# Shaping a nanobody against an archaeal DUF3795 protein

The target is a DUF3795 domain-containing protein from Archaea.

Target sequence, possibly one domain of the protein: MKAPSVRMAACGLDCQTCSLRTFPFDSEAAEEALSWYRKQGWLEEGEGVEEAVVKGLYCKGCHGPRNEHWSPDCWILACCVDARNLDTCTECREFPCKRLLDWSEGNEAYSQALRNLHSISKDFAGREY

Starting nanobody, numbered sequentially along the chain: QVQLVESGGGSVQAGGSLRLSCAASGYTSNIAVMAWFRQAPGKGDERVAVILLSIGLTNYADSVKGRFTISQDNAKNTVYLQMNSLKPEDTALYYCASQEFGSIFEGYANWGQGTQVTVSS

Structure prediction before any mutation:
């Protein structure tokens, strides 16, 4: 079974490469994510993908149910998705806002997420005539 | 960067209790997981407790189950380790560590300096 089409997070993280999002339908993602959950003690050695999903150890992305998001208290979720009803921060009039810029400097994954958003923003702006 | 600072260590008699604190500062929104480790003289590191901050999942080493409790106060960006029924074997340098969202499979990115706990018989 092929992975369903998974799109960029509201913050620009690439959910297609996130093992926490893709593990139910990608065997390499499952090996990585389930191994990590077992290492933490949140999944038993004999438990697999089905058990992890039932336990809620699964992310359905920024536009899925809030209780099936790996970081449900994310401020970008609250601002971009909940308050403004946007797909990603590139649709915000203030993009890139100071809070997002400060957030992106926190680590390399977040810096790459901002670069992803900039890439989409150029394409979006070019098509908005 | 994230900085982690522990406090609350000290000396107690066996059977006593202590509460350790690990205060996080800097880019605290990066933190996905917090854990307490300990290192006794001549022994390797042992993770004694772990918490997934977003949903509050916890786990403990078998050696401390039922005696230690990890908890969080997100308003203060702080996790605690309540240590009850302390034994001389619990004597160690206790330190906290954090895993960052986006790189959790790469291990712990930030480490505190530690706080000494000494349990006398």
């Amino acid at each position: 079974m092929k992975a369903p089409s998974v799109r960029m997070a509201a913050c620009g993280l690439d959910c297609q490469t996130c093992s926490l999002r893709t593990f139910p339908f990608d065997s390499e993602a499952a090996e990585e994510a389930l191994s990590w959950y077992r290492k933490q003690g949140w999944l038993e050695e004999g438990e697999g993908v089905e058990e992890a999903v039932v336990k809620g150890l699964y992310c359905k992305g920024c536009h899925g149910p809030r209780n099936e998001h790996w970081s449900p208290d994310c401020w970008i979720l609250a601002c971009c998705v909940d308050a403004r009803n946007l797909d990603t921060c590139t649709e915000c009039r203030e993009f890139p806002c100071k809070r997002l810029l400060d957030w992106s400097e926190g680590n390399e994954a977040y810096s790459q997420a901002l670069r992803n958003l900039h890439s989409i923003s150029k394409d979006f702006a070019g098509r908005e005539y | 960067q994230v900085q982690l600072v522990e406090s609350g260590g000290g000396s107690v008699q066996a059977g006593g209790s202590l509460r350790l604190s690990c205060a996080a500062s800097g880019y605290t929104s990066n933190i996905a997981v917090m854990a307490w480790f300990r290192q006794a003289p001549g022994k390797g590191d042992e993770r004694v407790a772990v918490i997934l901050l977003s949903i509050g999942l916890t786990n403990y080493a078998d050696s401390v189950k039922g005696r230690f409790t990890i908890s969080q106060d997100n308003a203060k960006n702080t996790v605690y380790l309540q240590m009850n029924s302390l034994k001389p074997e619990d004597t160690a340098l206790y330190y906290c560590a954090s895993q960052e969202f986006g790189s959790i499979f790469e291990g712990y990115a930030n480490w505190g300096q530690g706080t000494q706990v000494t349990v006398s018989s």

Every structure and every shift in binding described here is a prediction, with no measurement behind it.

## The CDR3 and CDR2 loops

Binder Gly102, in CDR3, only grazes target Ala109. What does p.Gly102Met do?

Result: Predicted binding is essentially unchanged, so the starting design remains the running best. Methionine reaches target Leu13, but contacts elsewhere both form and break, perhaps cancelling out.

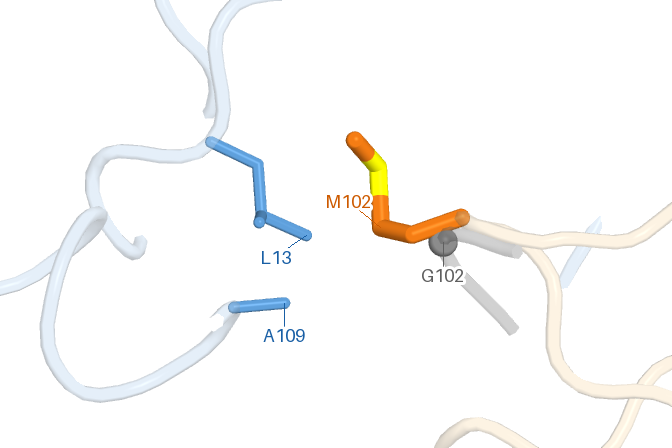
The p.Gly102Met change, with the old residue gray, the new one orange, and target Leu13 and Ala109 blue. The close-ups each come from a single predicted structure, whose polar contacts are dashed; some don't hold up in repeat predictions, and the text doesn't count them.

In the binder's CDR2, Ile51 brushes target Trp42, and Ser54 hydrogen-bonds to the backbone of target Trp70. How does p.Ile51Val + p.Ser54Ala fare?

Result: The variant is less likely to bind, by the model. Valine stays marginal, while alanine rests against Trp70 without a hydrogen bond. The missing hydroxyl may matter, though neither change is isolated.

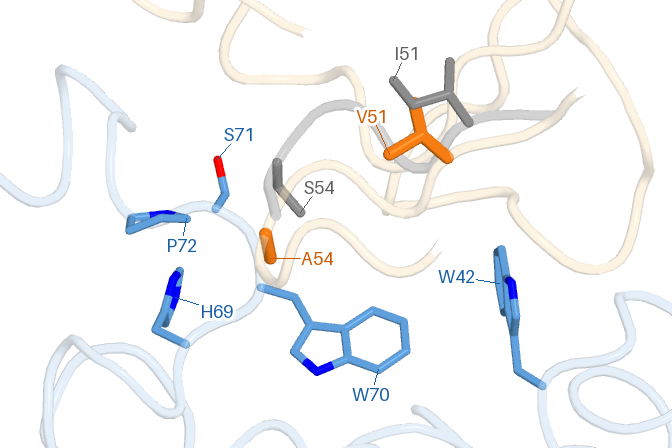
The p.Ile51Val + p.Ser54Ala changes beside target Trp42, Trp70 and Pro72.

Binder Leu52 lies against target Trp42 and Trp70. Binder Ile104, in CDR3, touches target Trp36 and Trp70, its backbone hydrogen-bonding to Trp36. What follows from p.Leu52Val + p.Ile104Phe?

Result: The pair is predicted to impair binding severely, and no reliable complex emerges. Shortening one side chain while enlarging the other may spoil the fit around the tryptophans.

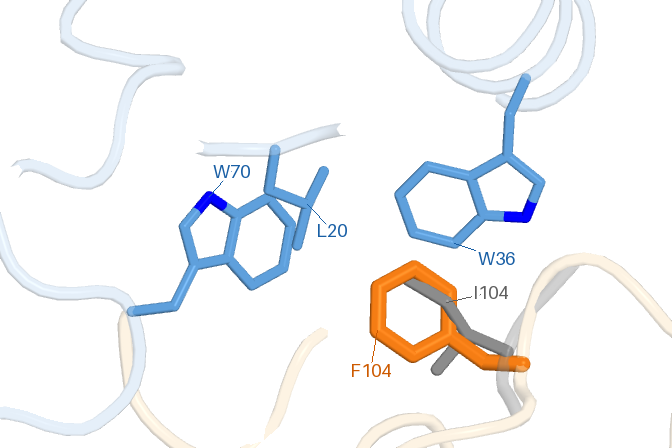
The p.Ile104Phe change among target Leu20, Trp36 and Trp70.

Binder Leu52 and Ser54 both meet target Trp70, through packing and a hydrogen bond respectively. What about p.Leu52Ile + p.Ser54Ala?

Result: By the model, this variant is far less likely to bind, and its placement is uncertain. Isoleucine branches nearer the backbone than leucine and may fit poorly, but the alanine could also contribute.

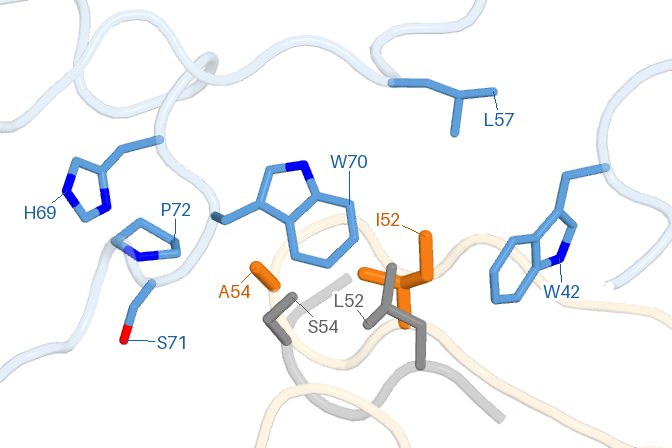
The p.Leu52Ile + p.Ser54Ala changes near target Trp42, Trp70 and Ser71.

What happens with p.Ser54Ile alone, which replaces the binder hydroxyl that bonds to target Trp70?

Result: The change is predicted to impair binding, although isoleucine contacts target Trp70 and Pro72. A small polar residue seems to suit this spot. The bond itself cannot be the whole explanation, since p.Gly102Met loses it without penalty.

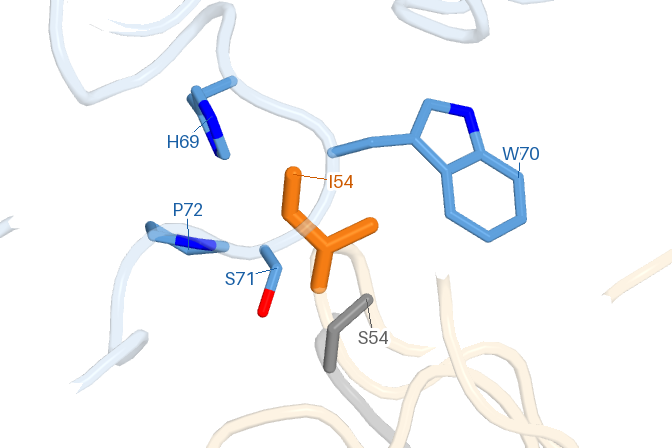
The p.Ser54Ile change along target His69, Trp70, Ser71 and Pro72.

Binder Leu52 touches target Trp42 and Trp70. In CDR3, Phe101 nestles among target Leu13, Trp70 and Tyr110, its backbone bonding to target Asn107. How does p.Leu52Arg + p.Phe101Tyr compare?

Result: This variant is more likely to bind, by the model, and becomes the running best. Arginine keeps both tryptophan contacts and hydrogen-bonds to the backbone of target Gly56, while tyrosine touches Leu13 and Trp70. Arginine's long stem and polar tip may serve packing and bonding together, but the credit belongs to the pair.

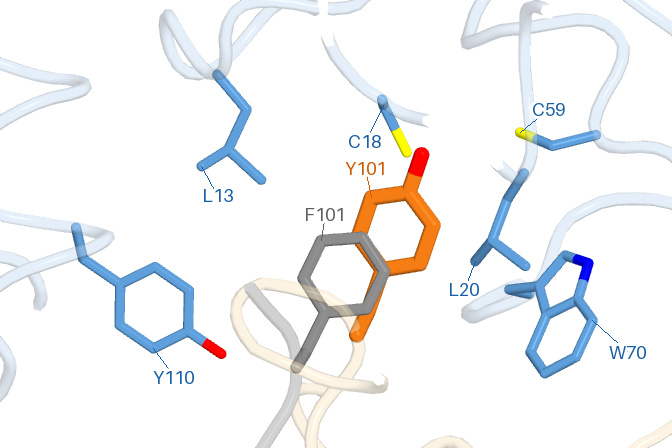
The p.Phe101Tyr change among target Leu13, Trp70 and Tyr110.

Binder Arg52 now engages target Trp42, Gly56 and Trp70, while binder Leu57, also in CDR2, meets Trp42 and the target's own Leu57. What does p.Arg52Pro + p.Leu57Ile bring?

Result: It is predicted to impair binding greatly. Both new residues touch Trp42, and isoleucine's backbone bonds to it, but proline reaches neither Trp70 nor Gly56. Lost reach and a constrained backbone are plausible causes.

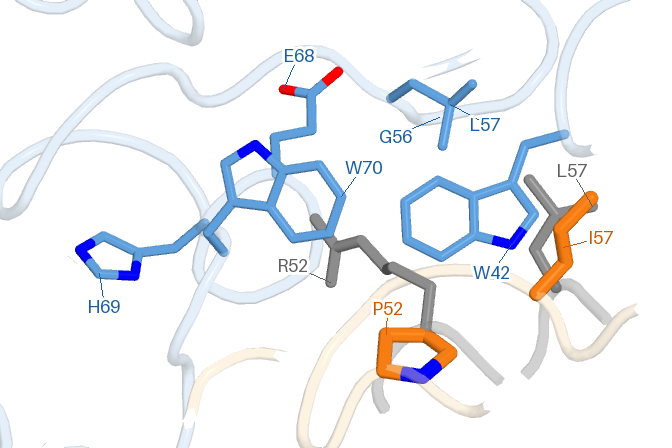
The p.Arg52Pro + p.Leu57Ile changes with target Trp42, Gly56, Leu57 and Trp70.

In CDR1, binder Asn30 hydrogen-bonds to target Trp103 and touches target Tyr110. What if it changes along with the tryptophan-spanning Arg52, in p.Asn30Tyr + p.Arg52Val?

Result: The variant is much less likely to bind, by the model, with no dependable arrangement to inspect. Either the bulky ring or the loss of arginine's reach could be responsible.

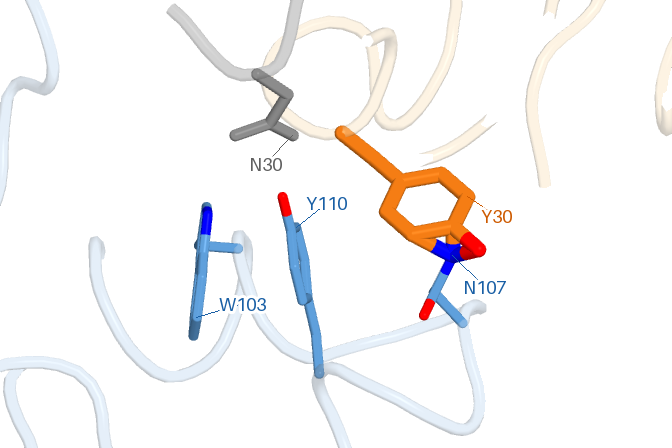
The p.Asn30Tyr change near target Trp103, Asn107 and Tyr110.

## CDR3 and the helices around target Trp36

Binder Phe105 sits against target Ser19, Leu20, Glu32, Ala33 and Trp36. How does this patch respond to p.Phe105Lys?

Result: Lysine is predicted to impair binding sharply, leaving no trustworthy complex. Despite the nearby glutamate, a flexible, positively charged chain apparently cannot replace a broad ring.

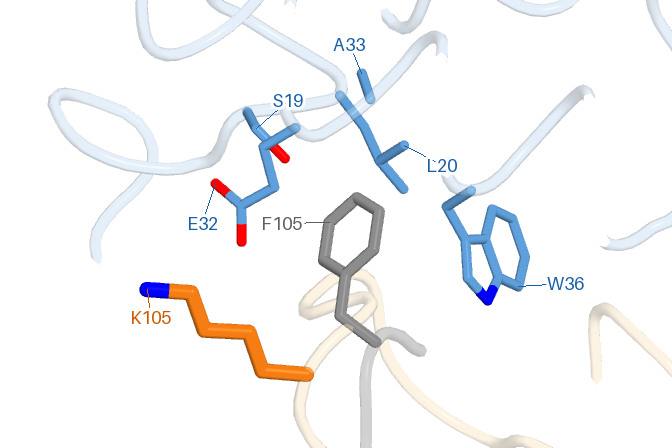
The p.Phe105Lys change facing target Leu20, Glu32 and Trp36.

And what of p.Phe105Tyr, at the same ring on the same helical patch?

Result: The variant is about as likely to bind, by the model, and is not carried forward. Tyrosine hydrogen-bonds to target Ser19 and keeps the packing except at target Leu20. This suggests that the aromatic ring is what matters.

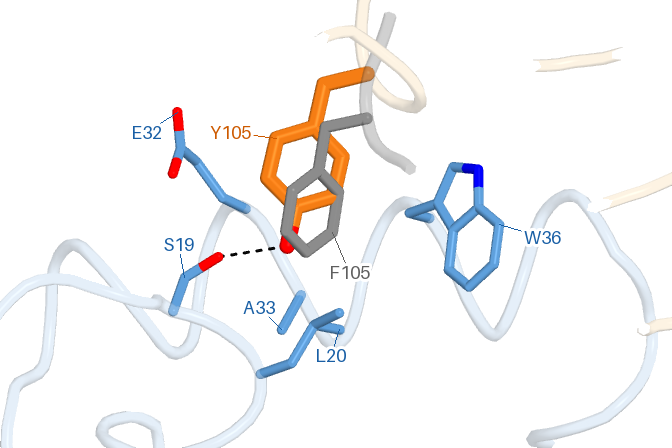
The p.Phe105Tyr change facing target Ser19, Leu20 and Trp36.

Binder Arg52 bonds to target Gly56 while touching target Trp42 and Trp70, and binder Ile104 contacts target Leu20, Trp36 and Trp70. Where does p.Arg52Asn + p.Ile104Val lead?

Result: Together they are predicted to impair binding heavily. Asparagine keeps the tryptophans but misses Gly56, and valine engages only Trp36, through packing and a backbone bond. Both side chains may be too short.

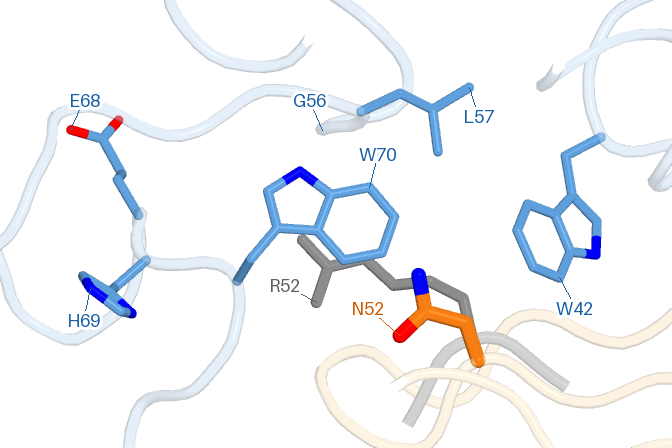
The p.Arg52Asn change beside target Trp42, Gly56 and Trp70.

## Around target Ser71 and Tyr110

Binder Ser29, in CDR1, touches target Asp73 and Cys74, and its backbone bonds to target Ser71. What is the effect of p.Ser29Asn?

Result: The change is predicted to improve binding and joins Arg52 and Tyr101 in the running best. The residue's backbone now bonds to target Tyr110 instead. No side-chain contact explains the gain, so the loop may simply settle differently.

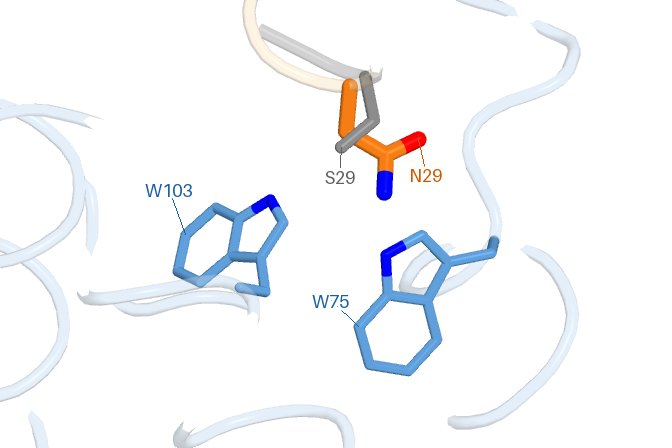
The p.Ser29Asn change near target Trp75 and Trp103, with the previous binder overlaid on the new pose.

Binder Ser54 now bonds to target Asp73. Binder Tyr101 touches target Trp70, Ser71 and Tyr110, hydrogen-bonding to Ser71 and, through its backbone, to target Asn107. How does p.Ser54Leu + p.Tyr101Leu do?

Result: By the model, the variant is less likely to bind. Binder Leu54 meets target Asn67 and Pro72, while binder Leu101 retains only Trp70. Hydrophobic contact probably fails to repay the hydrogen bonds lost at both positions.

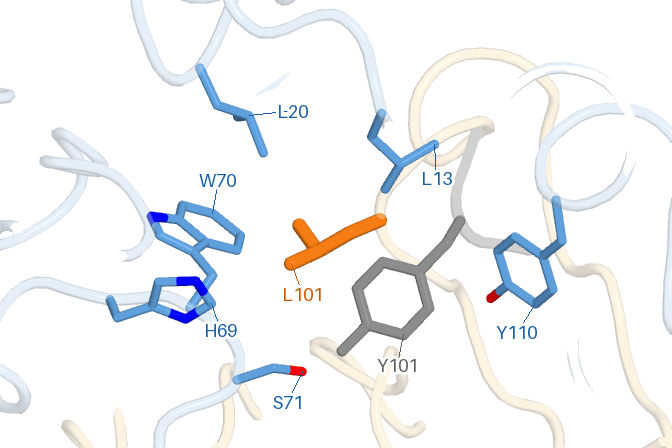
The p.Tyr101Leu change among target Trp70, Ser71 and Tyr110.

Binder Leu57 leans on target Trp42, and binder Tyr101 bridges target Trp70, Ser71 and Tyr110. What comes of p.Leu57Phe + p.Tyr101Arg?

Result: The combination is predicted to impair binding strongly. Phenylalanine adds contact with target Leu57, and arginine preserves the bonds to target Ser71 and Asn107 but leaves Trp70. Hydrogen bonds may not replace aromatic packing here, though the larger phenylalanine could share the blame.

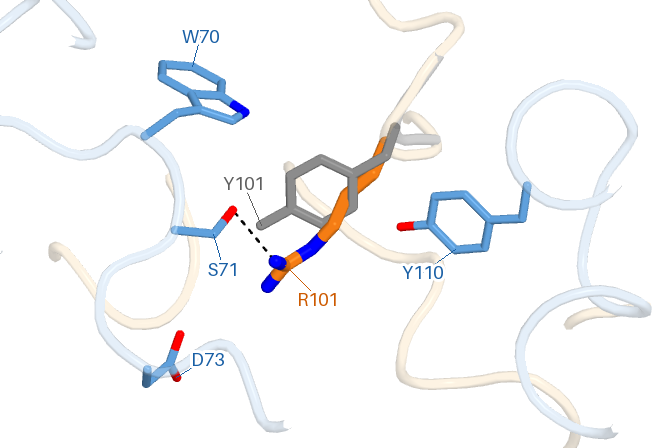
The p.Tyr101Arg change with target Trp70, Ser71, Asp73 and Tyr110.

Still against target Trp42 and Trp70, binder Arg52 now bonds to target Ser71 and the Trp70 backbone. Binder Glu100, in CDR3, hardly meets target Asn107. What does p.Arg52Leu + p.Glu100Asp do?

Result: This variant is far less likely to bind, by the model. Leucine keeps the packing without the bonds, and aspartate remains peripheral. Bonds to target Lys39, Asp73 and Asn107 also disappear. Arginine's polar tip may help seat the binder, although an effect of aspartate cannot be excluded.

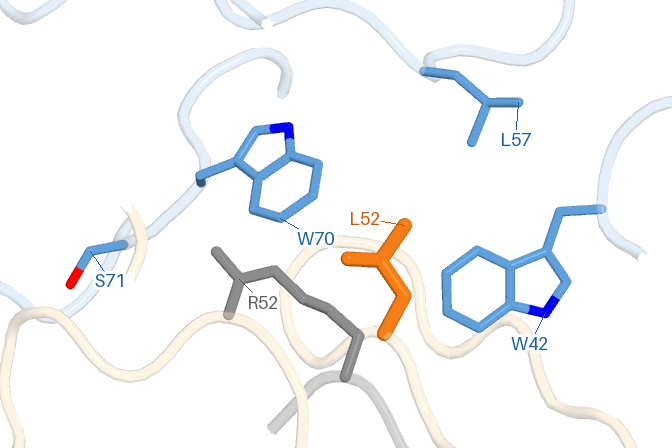
The p.Arg52Leu change beside target Trp42, Trp70 and Ser71.

## The tryptophan surface and its rim

Binder Leu57 rests on target Trp42, while Tyr108, in CDR3, skims target Gln40. How does p.Leu57Phe + p.Tyr108Glu turn out?

Result: It is predicted to impair binding severely, and the binder cannot be placed with confidence. Both variants carrying p.Leu57Phe fare badly, hinting at crowding, but neither tests it alone.

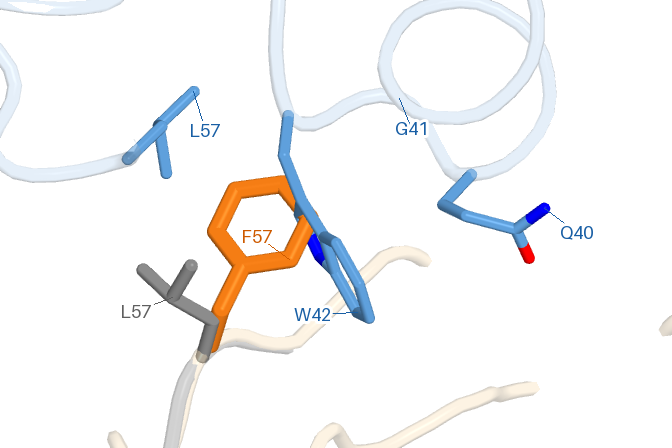
The p.Leu57Phe change near target Gln40, Trp42 and Leu57, with the variant overlaid on the earlier design's pose.

Binder Tyr27, in CDR1, covers target Glu105 and Gly106, and binder Phe105 occupies the patch beside target Trp36. What about p.Tyr27Asp + p.Phe105Asn?

Result: The variant is much less likely to bind, by the model, and yields no credible complex. Small polar residues probably give up too much packing surface, consistent with the earlier lysine at binder position 105. The share due to Tyr27 is unknown.

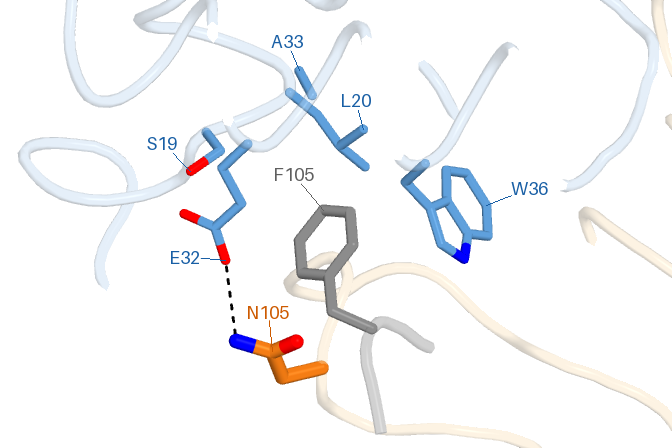
The p.Phe105Asn change facing target Leu20, Ala33 and Trp36.

Binder Tyr101 bonds to target Ser71 and Asn107. Binder Ile104 touches target Trp36 and Trp70, with a backbone bond to Trp36. What follows from p.Tyr101Phe + p.Ile104Pro?

Result: The pair is predicted to impair binding greatly, and the binder shifts position. Phenylalanine contacts target Leu13, His69, Trp70 and Ser71, its backbone bonding to target Tyr110, while proline touches only target Leu20. Proline may distort CDR3, and the missing hydroxyl may add to the cost.

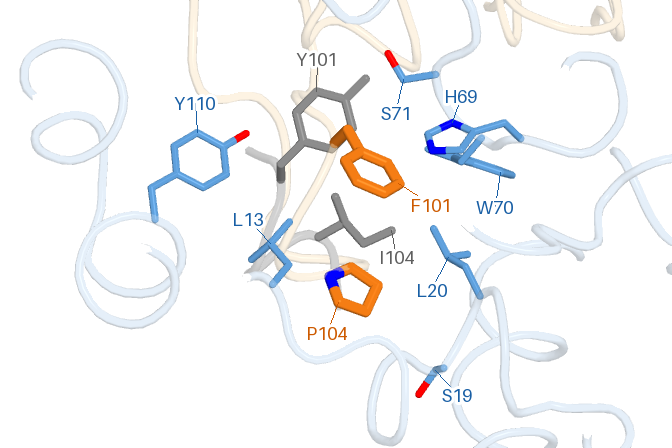
The p.Tyr101Phe + p.Ile104Pro changes among target Leu13, Leu20, Trp70 and Tyr110.

## The whole interface

The best design overall carries p.Ser29Asn + p.Leu52Arg + p.Phe101Tyr and is, by the model, far more likely to bind than the starting nanobody.

Final sequence: QVQLVESGGGSVQAGGSLRLSCAASGYTNNIAVMAWFRQAPGKGDERVAVIRLSIGLTNYADSVKGRFTISQDNAKNTVYLQMNSLKPEDTALYYCASQEYGSIFEGYANWGQGTQVTVSS

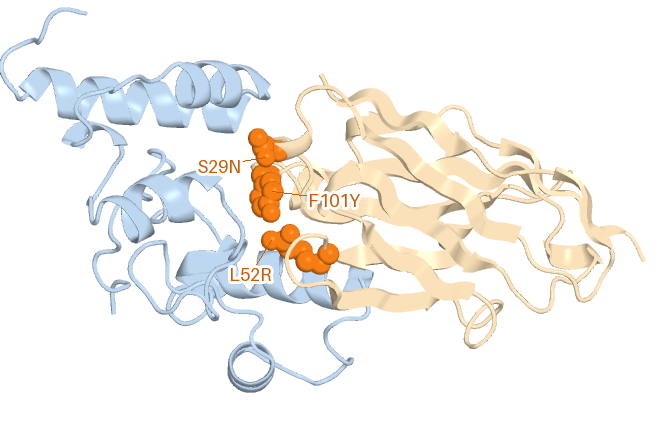
The final complex, with the target pale blue, the binder pale orange and the changed side chains as orange spheres.

The predictions favor a binder that covers target Trp36, Trp42 and Trp70 and makes hydrogen bonds around them. In CDR2, that means long, polar-tipped Arg52, small polar Ser54 and aliphatic Leu57. In CDR3, it means Tyr101 for both packing and bonding, Ile104 against Trp36 and Trp70, and phenylalanine or tyrosine at 105. CDR1 does better with Asn29. Binder Arg47, Thr58, Asn59 and Gln99 supply further hydrogen bonds, though none is varied.

The predictions argue against a hydrophobic residue at binder position 54 and against removing the ring at 105. With less certainty, because the evidence comes from paired changes, they also disfavor shorter residues at 52, phenylalanine at 57, nonaromatic residues at 101, and larger, smaller or backbone-constraining replacements at 104.